# Shaping a nanobody against a divalent cation tolerance protein

A glutamine sits near the end of a helix in the divalent cation tolerance protein from Streptomycetaceae, and the starting nanobody was modelled with several side chains gathered around it. All structures and binding outcomes described here are computational predictions, not experimental measurements.

Target sequence: MSDEARILTVLTTTDDEAKARELAAGAIRQRVAACAQISAPVTSVYRWEGEVQSDPEWQVLFKTGEARYDDLEAYIRQAHDYDVPEIIATRVVRGGADYLAWVVEETSAPGT

Starting nanobody sequence: EVQLVESGGGLVQAGGSLRLSCVASGINISGDMMAWYRQPPGNERDWVATILDSKTKYADSVKGRFTVSRDNAKNTLYLQMNSLEPEDTATYYCWDLYYRIWGQGTLVTVSS

Modelled complex:
């Protein structure tokens, strides 16, 4: 059974606001995301090499069609300055139909 | 007609060099994220190198030996392959993210 248009929200983080802006803008330019939201700074708390770290980061939240996920991930890996960037996706289970259709339209490849 | 066409493959001895070309027609590749992939016989397609603007990234297995570059005036992507090893034997494919298109591939065979 085919599902209606499937949309993902995809999250990545960076420790530099300028990089967050670059990640967001480039994804739109490459048509791998319809929009991206950049957070206010967050505090990331995690364990690294046995020590608990606490660092400021910016989140970038993308909206894209599920069919474009691999392309978006490839873009993020290329544009990001981390070796192993956080890239996680959440399925949108419901949304405004016009908005979801817009996301699909904006992430469609240009005509041949 | 929109297409990417790879060339420059062939048979080469271990330790040798080859330069692959990927000529785009019907599209302008300037500003696009583009990549080289390779598919060893009987295996899945593996990522090799990516270029976006002036930023290049490489798979660990080719770092220091391969260089990706782009000539926007010739609408062409290149892969310079040095110090070739038998495990580099594969069909090499050019990929454009923005247009979501692949080339037909060019075979590289490295003999020991």
């Amino acid at each position: 059974m085919s599902d209606e248009a499937r949309i993902l929200t995809v999250l990545t983080t960076t420790d530099d606001e300028a990089k967050a802006r670059e990640l967001a803008a480039g994804a739109i330019r490459q048509r791998v995301a319809a929009c991206a939201q950049i957070s206010a700074p967050v505090t990331s708390v995690y364990r690294w090499e046995g020590e608990v770290q606490s660092d400021p980061e910016w989140q970038v939240l993308f909206k894209t069609g599920e069919a474009r996920y691999d392309d978006l991930e490839a873009y993020i890996r290329q544009a990001h300055d981390y070796d192993v960037p956080e890239i996680i996706a959440t399925r949108v289970v419901r949304g405004g139909a016009d908005y979801l259709a817009w996301v699909v339209e904006e992430t469609s490849a240009p005509g041949t | 007609e929109v297409q990417l066409v790879e060339s420059g493959g062939g048979l080469v001895q271990a330790g040798g060099s080859l330069r692959l070309s990927c000529v785009a027609s019907g599209i302008n590749i300037s500003g696009d994220m583009m990549a080289w992939y390779r598919q060893p016989p009987g295996n899945e397609r593996d990522w090799v190198a990516t270029i976006l603007d002036s930023k290049t990234k490489y798979a660990d297995s080719v770092k220091g030996r391969f260089t990706v570059s782009r000539d926007n005036a010739k609408n062409t992507l290149y892969l310079q392959m040095n110090s070739l090893e038998p495990e580099d034997t594969a069909t090499y494919y050019c990929w454009d993210l923005y247009y979501r298109i692949w080339g037909q591939g060019t075979l590289v065979t490295v003999s020991s």

Residues are numbered sequentially along each chain, without an antibody numbering scheme. That glutamine, the target's Gln78, lay against the binder's Met33 in CDR1 and Thr50, Leu52, Lys55 and Lys57 in CDR2. CDR3 covered a patch that included the target's Gln30, Arg68, Asp71 and Pro110. Each step mutated the parent sequence, meaning the best design up to that point, and was compared with it.

## Step 1: leucine 97 to lysine

Mutating leucine 97 to lysine in CDR3 was strongly disfavored by the calculation. The leucine had rested against the target's Gln30, Val32 and Asp71, whereas the mutant could not be placed on the target reliably. Despite the nearby aspartate, a charged amine may have been too costly to bury beside a valine. The parent sequence was kept.

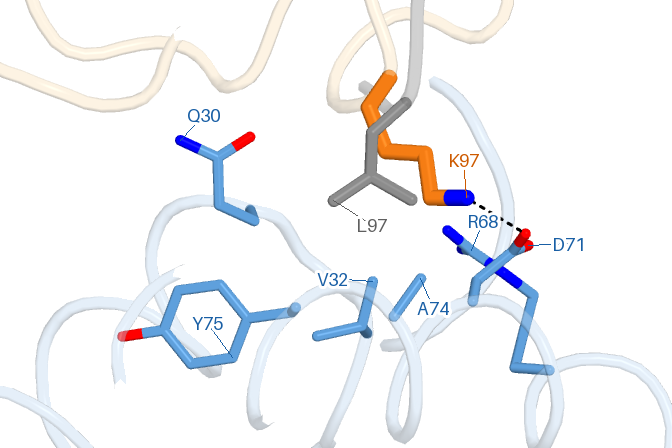
Leucine 97 to lysine near the target's Gln30, Val32 and Asp71, with the old side chain gray, the new one orange and target residues blue. These views use one predicted model apiece and draw its polar contacts as dashes; the description keeps to bonds found in a majority of the models.

## Step 2: methionine 33 to tryptophan

With methionine 33 changed to tryptophan, predicted binding was much weaker, and the mutation was dropped. This CDR1 methionine had fitted against the target's Ala74, Tyr75 and Gln78 while its backbone hydrogen-bonded to Gln30. No dependable binding mode emerged for the mutant. A flexible methionine can follow the contours of a helix, and the broad, rigid indole probably could not.

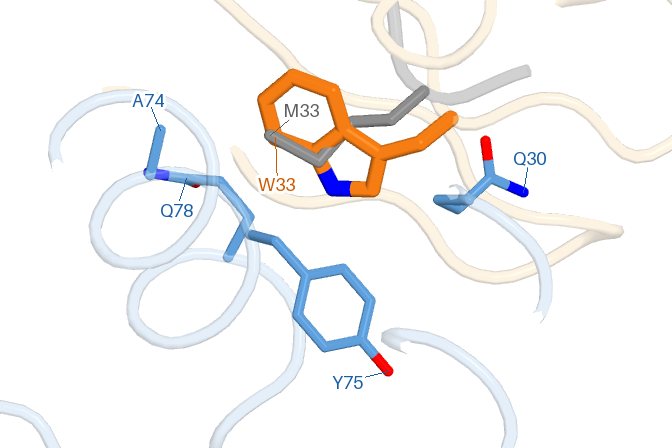
Methionine 33 to tryptophan beside the target's Gln30, Ala74, Tyr75 and Gln78.

## Step 3: leucine 97 to threonine

The mutation of leucine 97 to threonine was predicted to boost binding. Threonine gave up the contacts with the target's Gln30 and Val32 but stayed against Asp71, and the backbones of binder residues 97 and 98 now hydrogen-bonded to the target's Arg68. A shorter side chain may have let the loop settle where its main chain could reach that arginine. This design became the parent sequence.

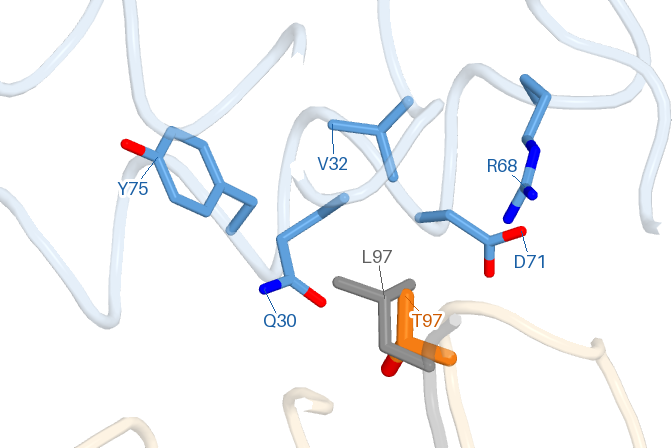
Leucine 97 to threonine among the target's Gln30, Val32, Arg68 and Asp71.

## Step 4: threonine 50 to histidine

Changing threonine 50 to histidine in CDR2 was computed to be highly unfavorable. Threonine had nestled against the target's Gln78, but histidine only grazed Ala74 and Gln78. Hydrogen bonds also disappeared from the binder's Lys55, Lys57 and Tyr98 to the target's Ala79, His80 and Arg68, respectively. A stiff ring close to the main chain may have pushed the surfaces out of register, and threonine was retained.

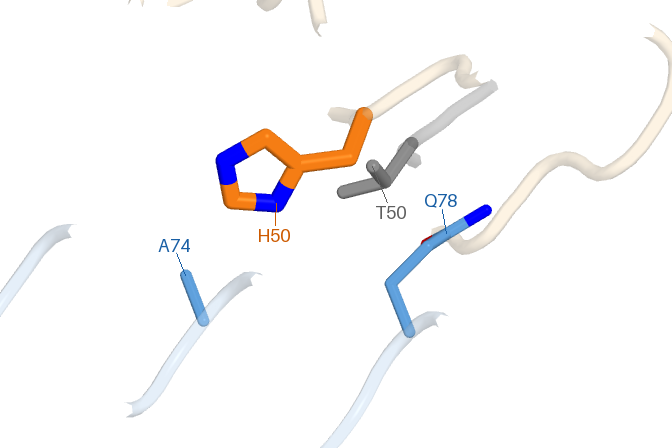
Threonine 50 to histidine facing the target's Ala74 and Gln78.

## Step 5: arginine 100 to tryptophan

Mutating arginine 100 to tryptophan in CDR3 left predicted binding about the same. The arginine had formed a salt bridge with the target's Asp71 and a hydrogen bond to the backbone of Ala67, but it also lay near the like-charged Arg68. Tryptophan instead spread over the target's Ala67, Arg68, Ser108 and Ala109. Broader packing and relief from repulsion may have offset the lost polar bonds. The parent sequence stood.

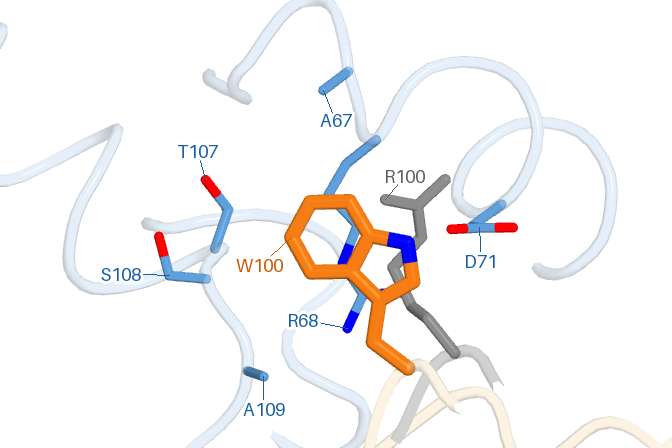
Arginine 100 to tryptophan near the target's Ala67, Arg68, Asp71, Ser108 and Ala109.

## Step 6: lysine 55 to arginine

The calculation was indifferent to changing lysine 55 to arginine in CDR2, so lysine stayed. Both side chains hydrogen-bonded to the backbone of the target's Ala79 and His80, and both put positive charge near its Lys19. The bond from the binder's main chain to the target's Gln78 also persisted, as expected of a conservative exchange.

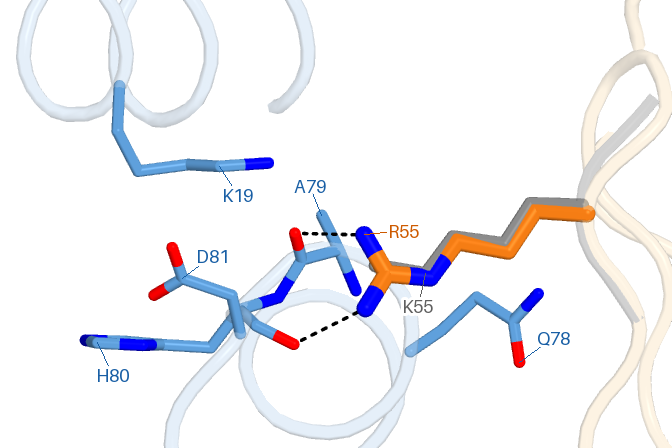
Lysine 55 to arginine beside the target's Lys19, Gln78, Ala79 and His80.

## Step 7: lysine 55 to glycine

Reducing lysine 55 to glycine also made little difference to predicted binding, and was not adopted. The hydrogen bonds to the target's Ala79 and His80 vanished, as did the like-charge approach to Lys19, leaving the main-chain bond to Gln78. Either the side chain's benefits and costs roughly cancelled, or neither was large.

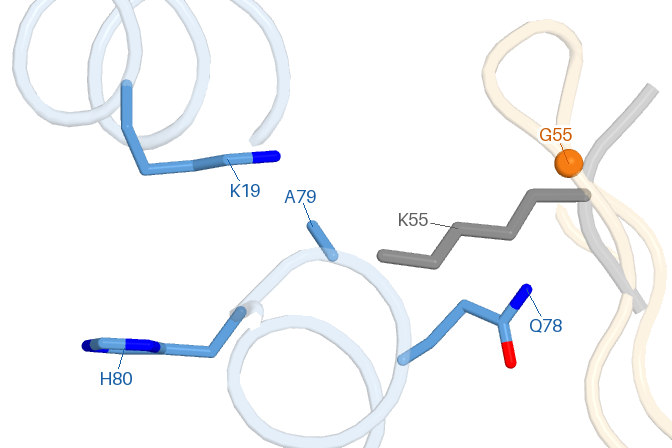
Lysine 55 to glycine with the target's Lys19, Gln78, Ala79 and His80.

## Step 8: tyrosine 98 to valine

Tyrosine 98 to valine, in CDR3, was favored by the calculation and entered the parent sequence. Valine reached the same target residues as the ring had, namely Gln30, Arg31 and Pro110. The backbone bond from this position to the target's Arg68 was lost, along with a few contacts elsewhere, so the contacts do not explain the gain. Possibly a compact, branched side chain filled the space with less strain.

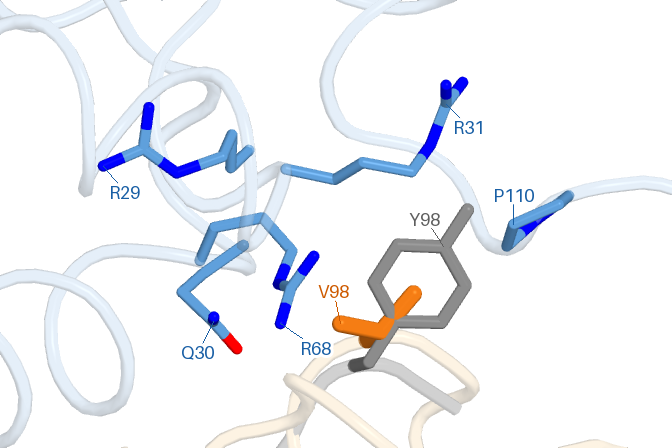
Tyrosine 98 to valine against the target's Gln30, Arg31 and Pro110.

## Step 9: serine 54 to glutamate

When serine 54 was mutated to glutamate, predicted binding was essentially unchanged. Neither residue made lasting contact with the target, so the added charge at this CDR2 position presumably faced solvent. Serine was kept.

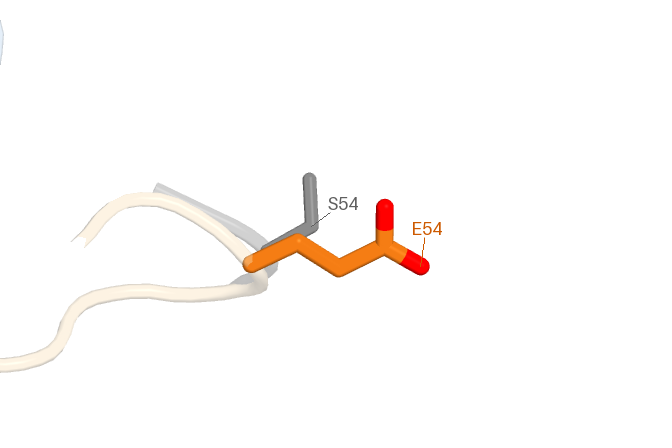
Serine 54 to glutamate, with no target residue near enough to be drawn.

## Step 10: aspartate 32 to asparagine, methionine 33 to leucine, valine 98 to tyrosine

Together, aspartate 32 to asparagine, methionine 33 to leucine and valine 98 to tyrosine were predicted to diminish binding sharply. Binder residue 32 only brushed the target's Gln30 in either form, and tyrosine had the same partners as valine. Leucine still touched the target's Tyr75 and Gln78, but lost methionine's packing against Gln30 and Ala74. Its shorter reach may have added to the cost of undoing step 8, although the effects cannot be separated. All three were discarded.

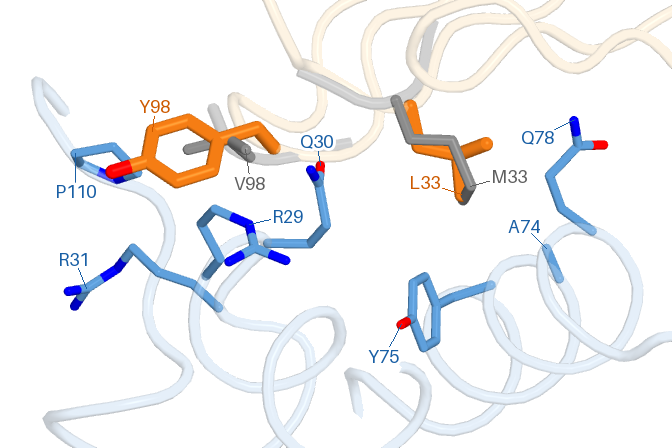
Valine 98 to tyrosine and methionine 33 to leucine near the target's Gln30, Arg31, Ala74, Tyr75, Gln78 and Pro110.

## Step 11: methionine 33 to leucine, threonine 97 to glycine, valine 98 to tyrosine

Combining methionine 33 to leucine, threonine 97 to glycine and valine 98 to tyrosine was heavily disfavored by the calculation. The original residues had engaged the target's Gln30, Arg68 and Tyr75, among others, but the mutant found no convincing position on the target. Glycine may have loosened CDR3 while leucine weakened the CDR1 packing. No single mutation could be blamed, and none was retained.

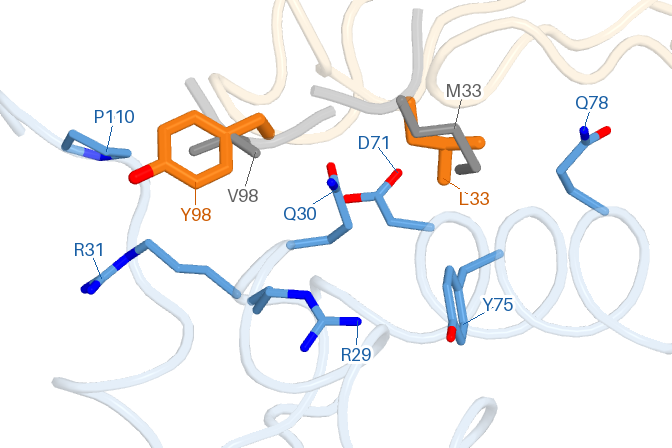
Methionine 33 to leucine and valine 98 to tyrosine with the target's Gln30, Arg31, Tyr75, Gln78 and Pro110.

## Step 12: tyrosine 99 to phenylalanine

Tyrosine 99 to phenylalanine was computed to be roughly neutral. Either CDR3 ring lay against the target's Pro110, a common pairing of an aromatic face with proline, which suggests that the hydroxyl contributed little. The parent sequence kept its tyrosine.

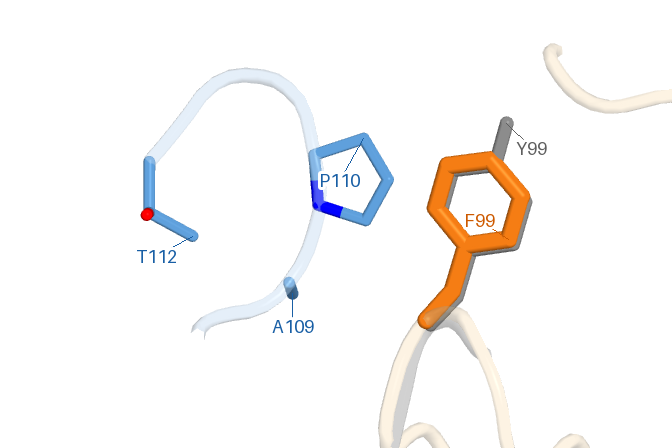
Tyrosine 99 to phenylalanine beside the target's Ala109, Pro110 and Thr112.

## Step 13: tryptophan 95 to phenylalanine, tyrosine 99 to phenylalanine, arginine 100 to lysine

With tryptophan 95 to phenylalanine, tyrosine 99 to phenylalanine and arginine 100 to lysine all in CDR3, predicted binding was far weaker. The binder's Phe95 touched the target's Asp71 more closely than tryptophan had, and Phe99 stayed on Pro110. Lysine lost the salt bridge to the target's Asp71 while remaining near Arg68. Repulsion without compensation may have hurt, or the tryptophan may have supported the loop. The mutation at 99 had been tolerated alone, but the other two were not isolated. The set was rejected.

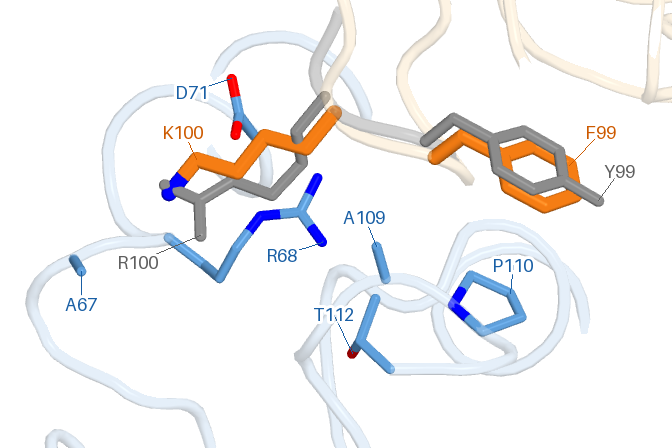
Arginine 100 to lysine and tyrosine 99 to phenylalanine near the target's Arg68, Asp71 and Pro110.

## Step 14: isoleucine 27 to valine, glycine 31 to serine, threonine 97 to glycine

Mutating isoleucine 27 to valine, glycine 31 to serine and threonine 97 to glycine was computed to be very unfavorable. In CDR1, residue 27 stayed clear of the target, and residue 31 kept its backbone bond to the target's Gln30. The binder's Gly97 lost the hydrogen bond to the target's Arg68 and only skimmed the surface. That loss is a plausible cause, though the CDR1 mutations could have altered their own loop. The parent sequence remained.

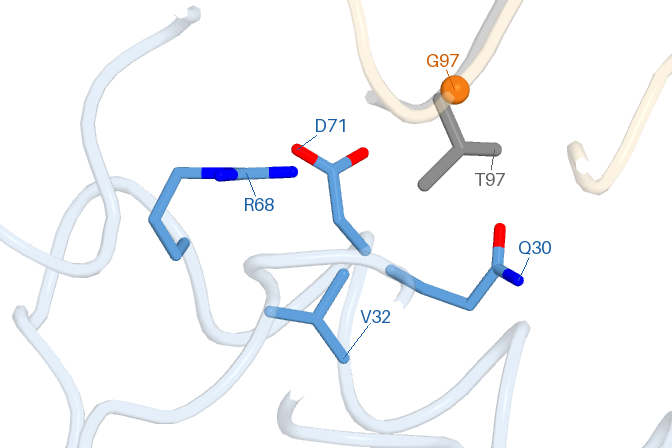
Threonine 97 to glycine among the target's Gln30, Val32, Arg68 and Asp71.

## Step 15: leucine 52 to valine

Shortening leucine 52 to valine in CDR2 was predicted to diminish binding, and leucine was kept. It had spanned the target's Tyr75 and Gln78, whereas valine reached only Gln78. The binder's Lys55 also lost its bonds to the target's Gln78 and His80, and Arg100 its salt bridge to Asp71. Leucine's extra length probably helped seat CDR2 by reaching the tyrosine ring.

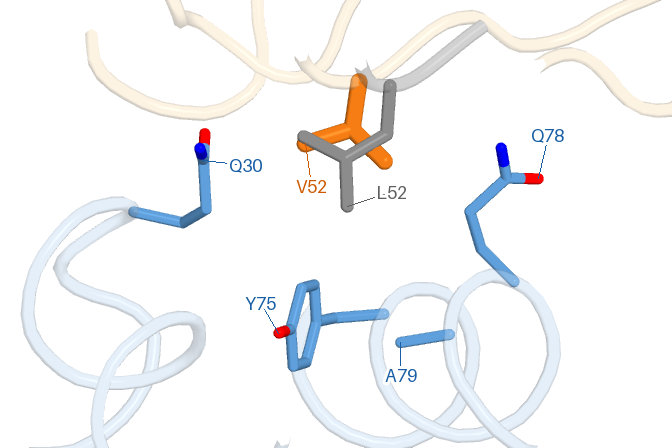
Leucine 52 to valine facing the target's Tyr75 and Gln78.

## Step 16: aspartate 32 to asparagine, threonine 50 to arginine, lysine 57 to arginine

The combination of aspartate 32 to asparagine, threonine 50 to arginine and lysine 57 to arginine was favored by the calculation, and became the parent sequence. Where threonine had simply touched the target's Gln78, the binder's Arg50 packed against Ala74 and Gln78 and hydrogen-bonded to the backbone of the first and the side chain of the second. The binder's Arg57 bonded to the target backbone at Gln78 and His80, where lysine had used Arg77 and His80. The binder's Asn32 remained marginal.

Unlike histidine, arginine carries its hydrogen-bond donors on a long, flexible stem, which may suit the carbonyls around the end of this helix. Credit nevertheless belongs to the set. The gain came despite the loss of the binder's Lys55 bond to the target's His80 and its Arg100 salt bridge to Asp71.

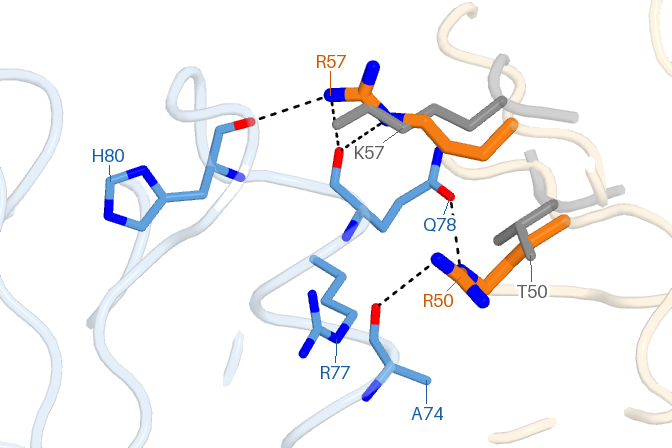
Lysine 57 to arginine and threonine 50 to arginine around the target's Ala74, Arg77, Gln78 and His80.

## Step 17: arginine 50 to threonine, arginine 57 to lysine, threonine 97 to methionine

Predicted binding was weaker after arginine 50 to threonine, arginine 57 to lysine and threonine 97 to methionine. The binder's Thr50 made no hydrogen bonds to the target's Ala74 or Gln78, and Lys57 bonded to the backbone of Arg77 in place of Gln78 and His80. Methionine kept the main-chain bond to the target's Arg68 and added contact with Val32. The result is consistent with useful arginines, but the methionine confounds the comparison. These mutations were set aside.

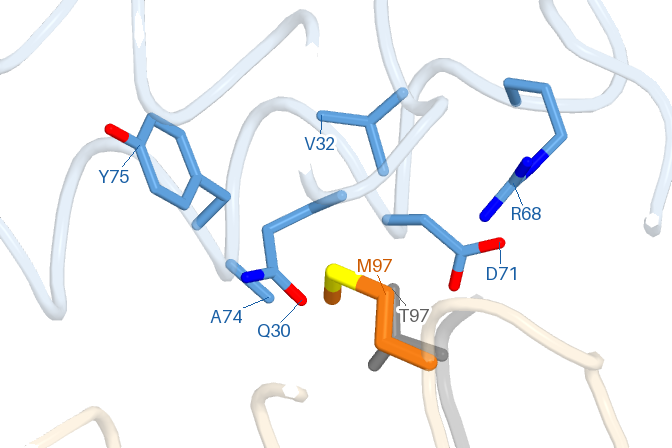
Threonine 97 to methionine near the target's Val32, Arg68 and Asp71.

## Step 18: asparagine 32 to arginine

Asparagine 32 to arginine was strongly disfavored by the calculation, so asparagine stayed. Both made only glancing contact with the target's Gln30, and although the binder's framework Val2 left the target's Thr112, the contacts hardly explain so large an effect. Repulsion from the target's Arg29 and Arg31, which flank Gln30, is one possibility.

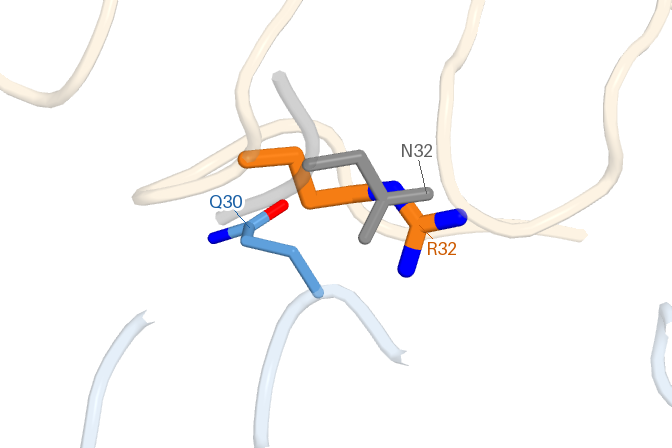
Asparagine 32 to arginine beside the target's Gln30.

## Step 19: glycine 26 to arginine

Mutating glycine 26 to arginine in CDR1 had no appreciable effect on predicted binding. Glycine had just grazed the target's Thr112, and arginine found no stable partner, probably pointing into solvent. The parent sequence was left as it was.

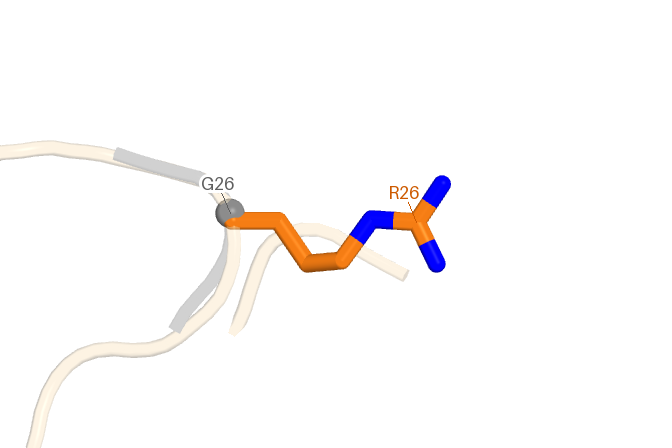
Glycine 26 to arginine, with no target residue within drawing range.

## The resulting design

The best design was the one from step 16, carrying Asn32, Arg50, Arg57, Thr97 and Val98. Its predicted binding was far stronger than that of the starting nanobody, and its interface was modelled with confidence. In that model, the binder's Arg100 formed a salt bridge with the target's Glu4.

Final nanobody sequence: EVQLVESGGGLVQAGGSLRLSCVASGINISGNMMAWYRQPPGNERDWVARILDSKTRYADSVKGRFTVSRDNAKNTLYLQMNSLEPEDTATYYCWDTVYRIWGQGTLVTVSS

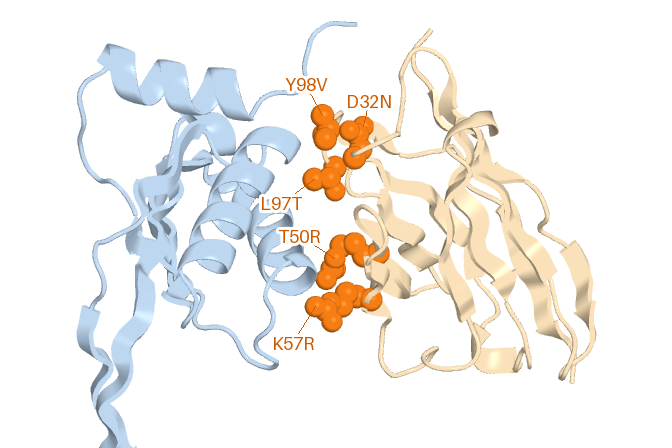
The whole final complex, with the target pale blue, the binder pale orange and side chains that differ from the start as orange spheres.

## What this target wants from a binder

Along the target helix bearing Ala74, Tyr75 and Gln78, the predictions favor nonpolar side chains with enough reach, namely methionine at binder position 33 and leucine at 52. They also favor long hydrogen-bond donors directed at the target's Gln78 and the nearby backbone, supplied by arginines at 50 and 57, although these were favored only as part of a set. The CDR1 backbone at 31 and 33 holds the target's Gln30.

In CDR3, the predictions favor compact, branched residues: threonine at 97, with its backbone bonded to the target's Arg68, and valine at 98 against Gln30, Arg31 and Pro110. Either tyrosine or phenylalanine serves at 99. Binder positions 26, 54, 55 and 100 tolerated the single mutations tried.

The predictions argue against tryptophan at 33, histidine at 50, valine at 52, lysine at 97 and arginine at 32. Leucine at 33 and glycine at 97 are also suspect, though they appeared only in disfavored combinations.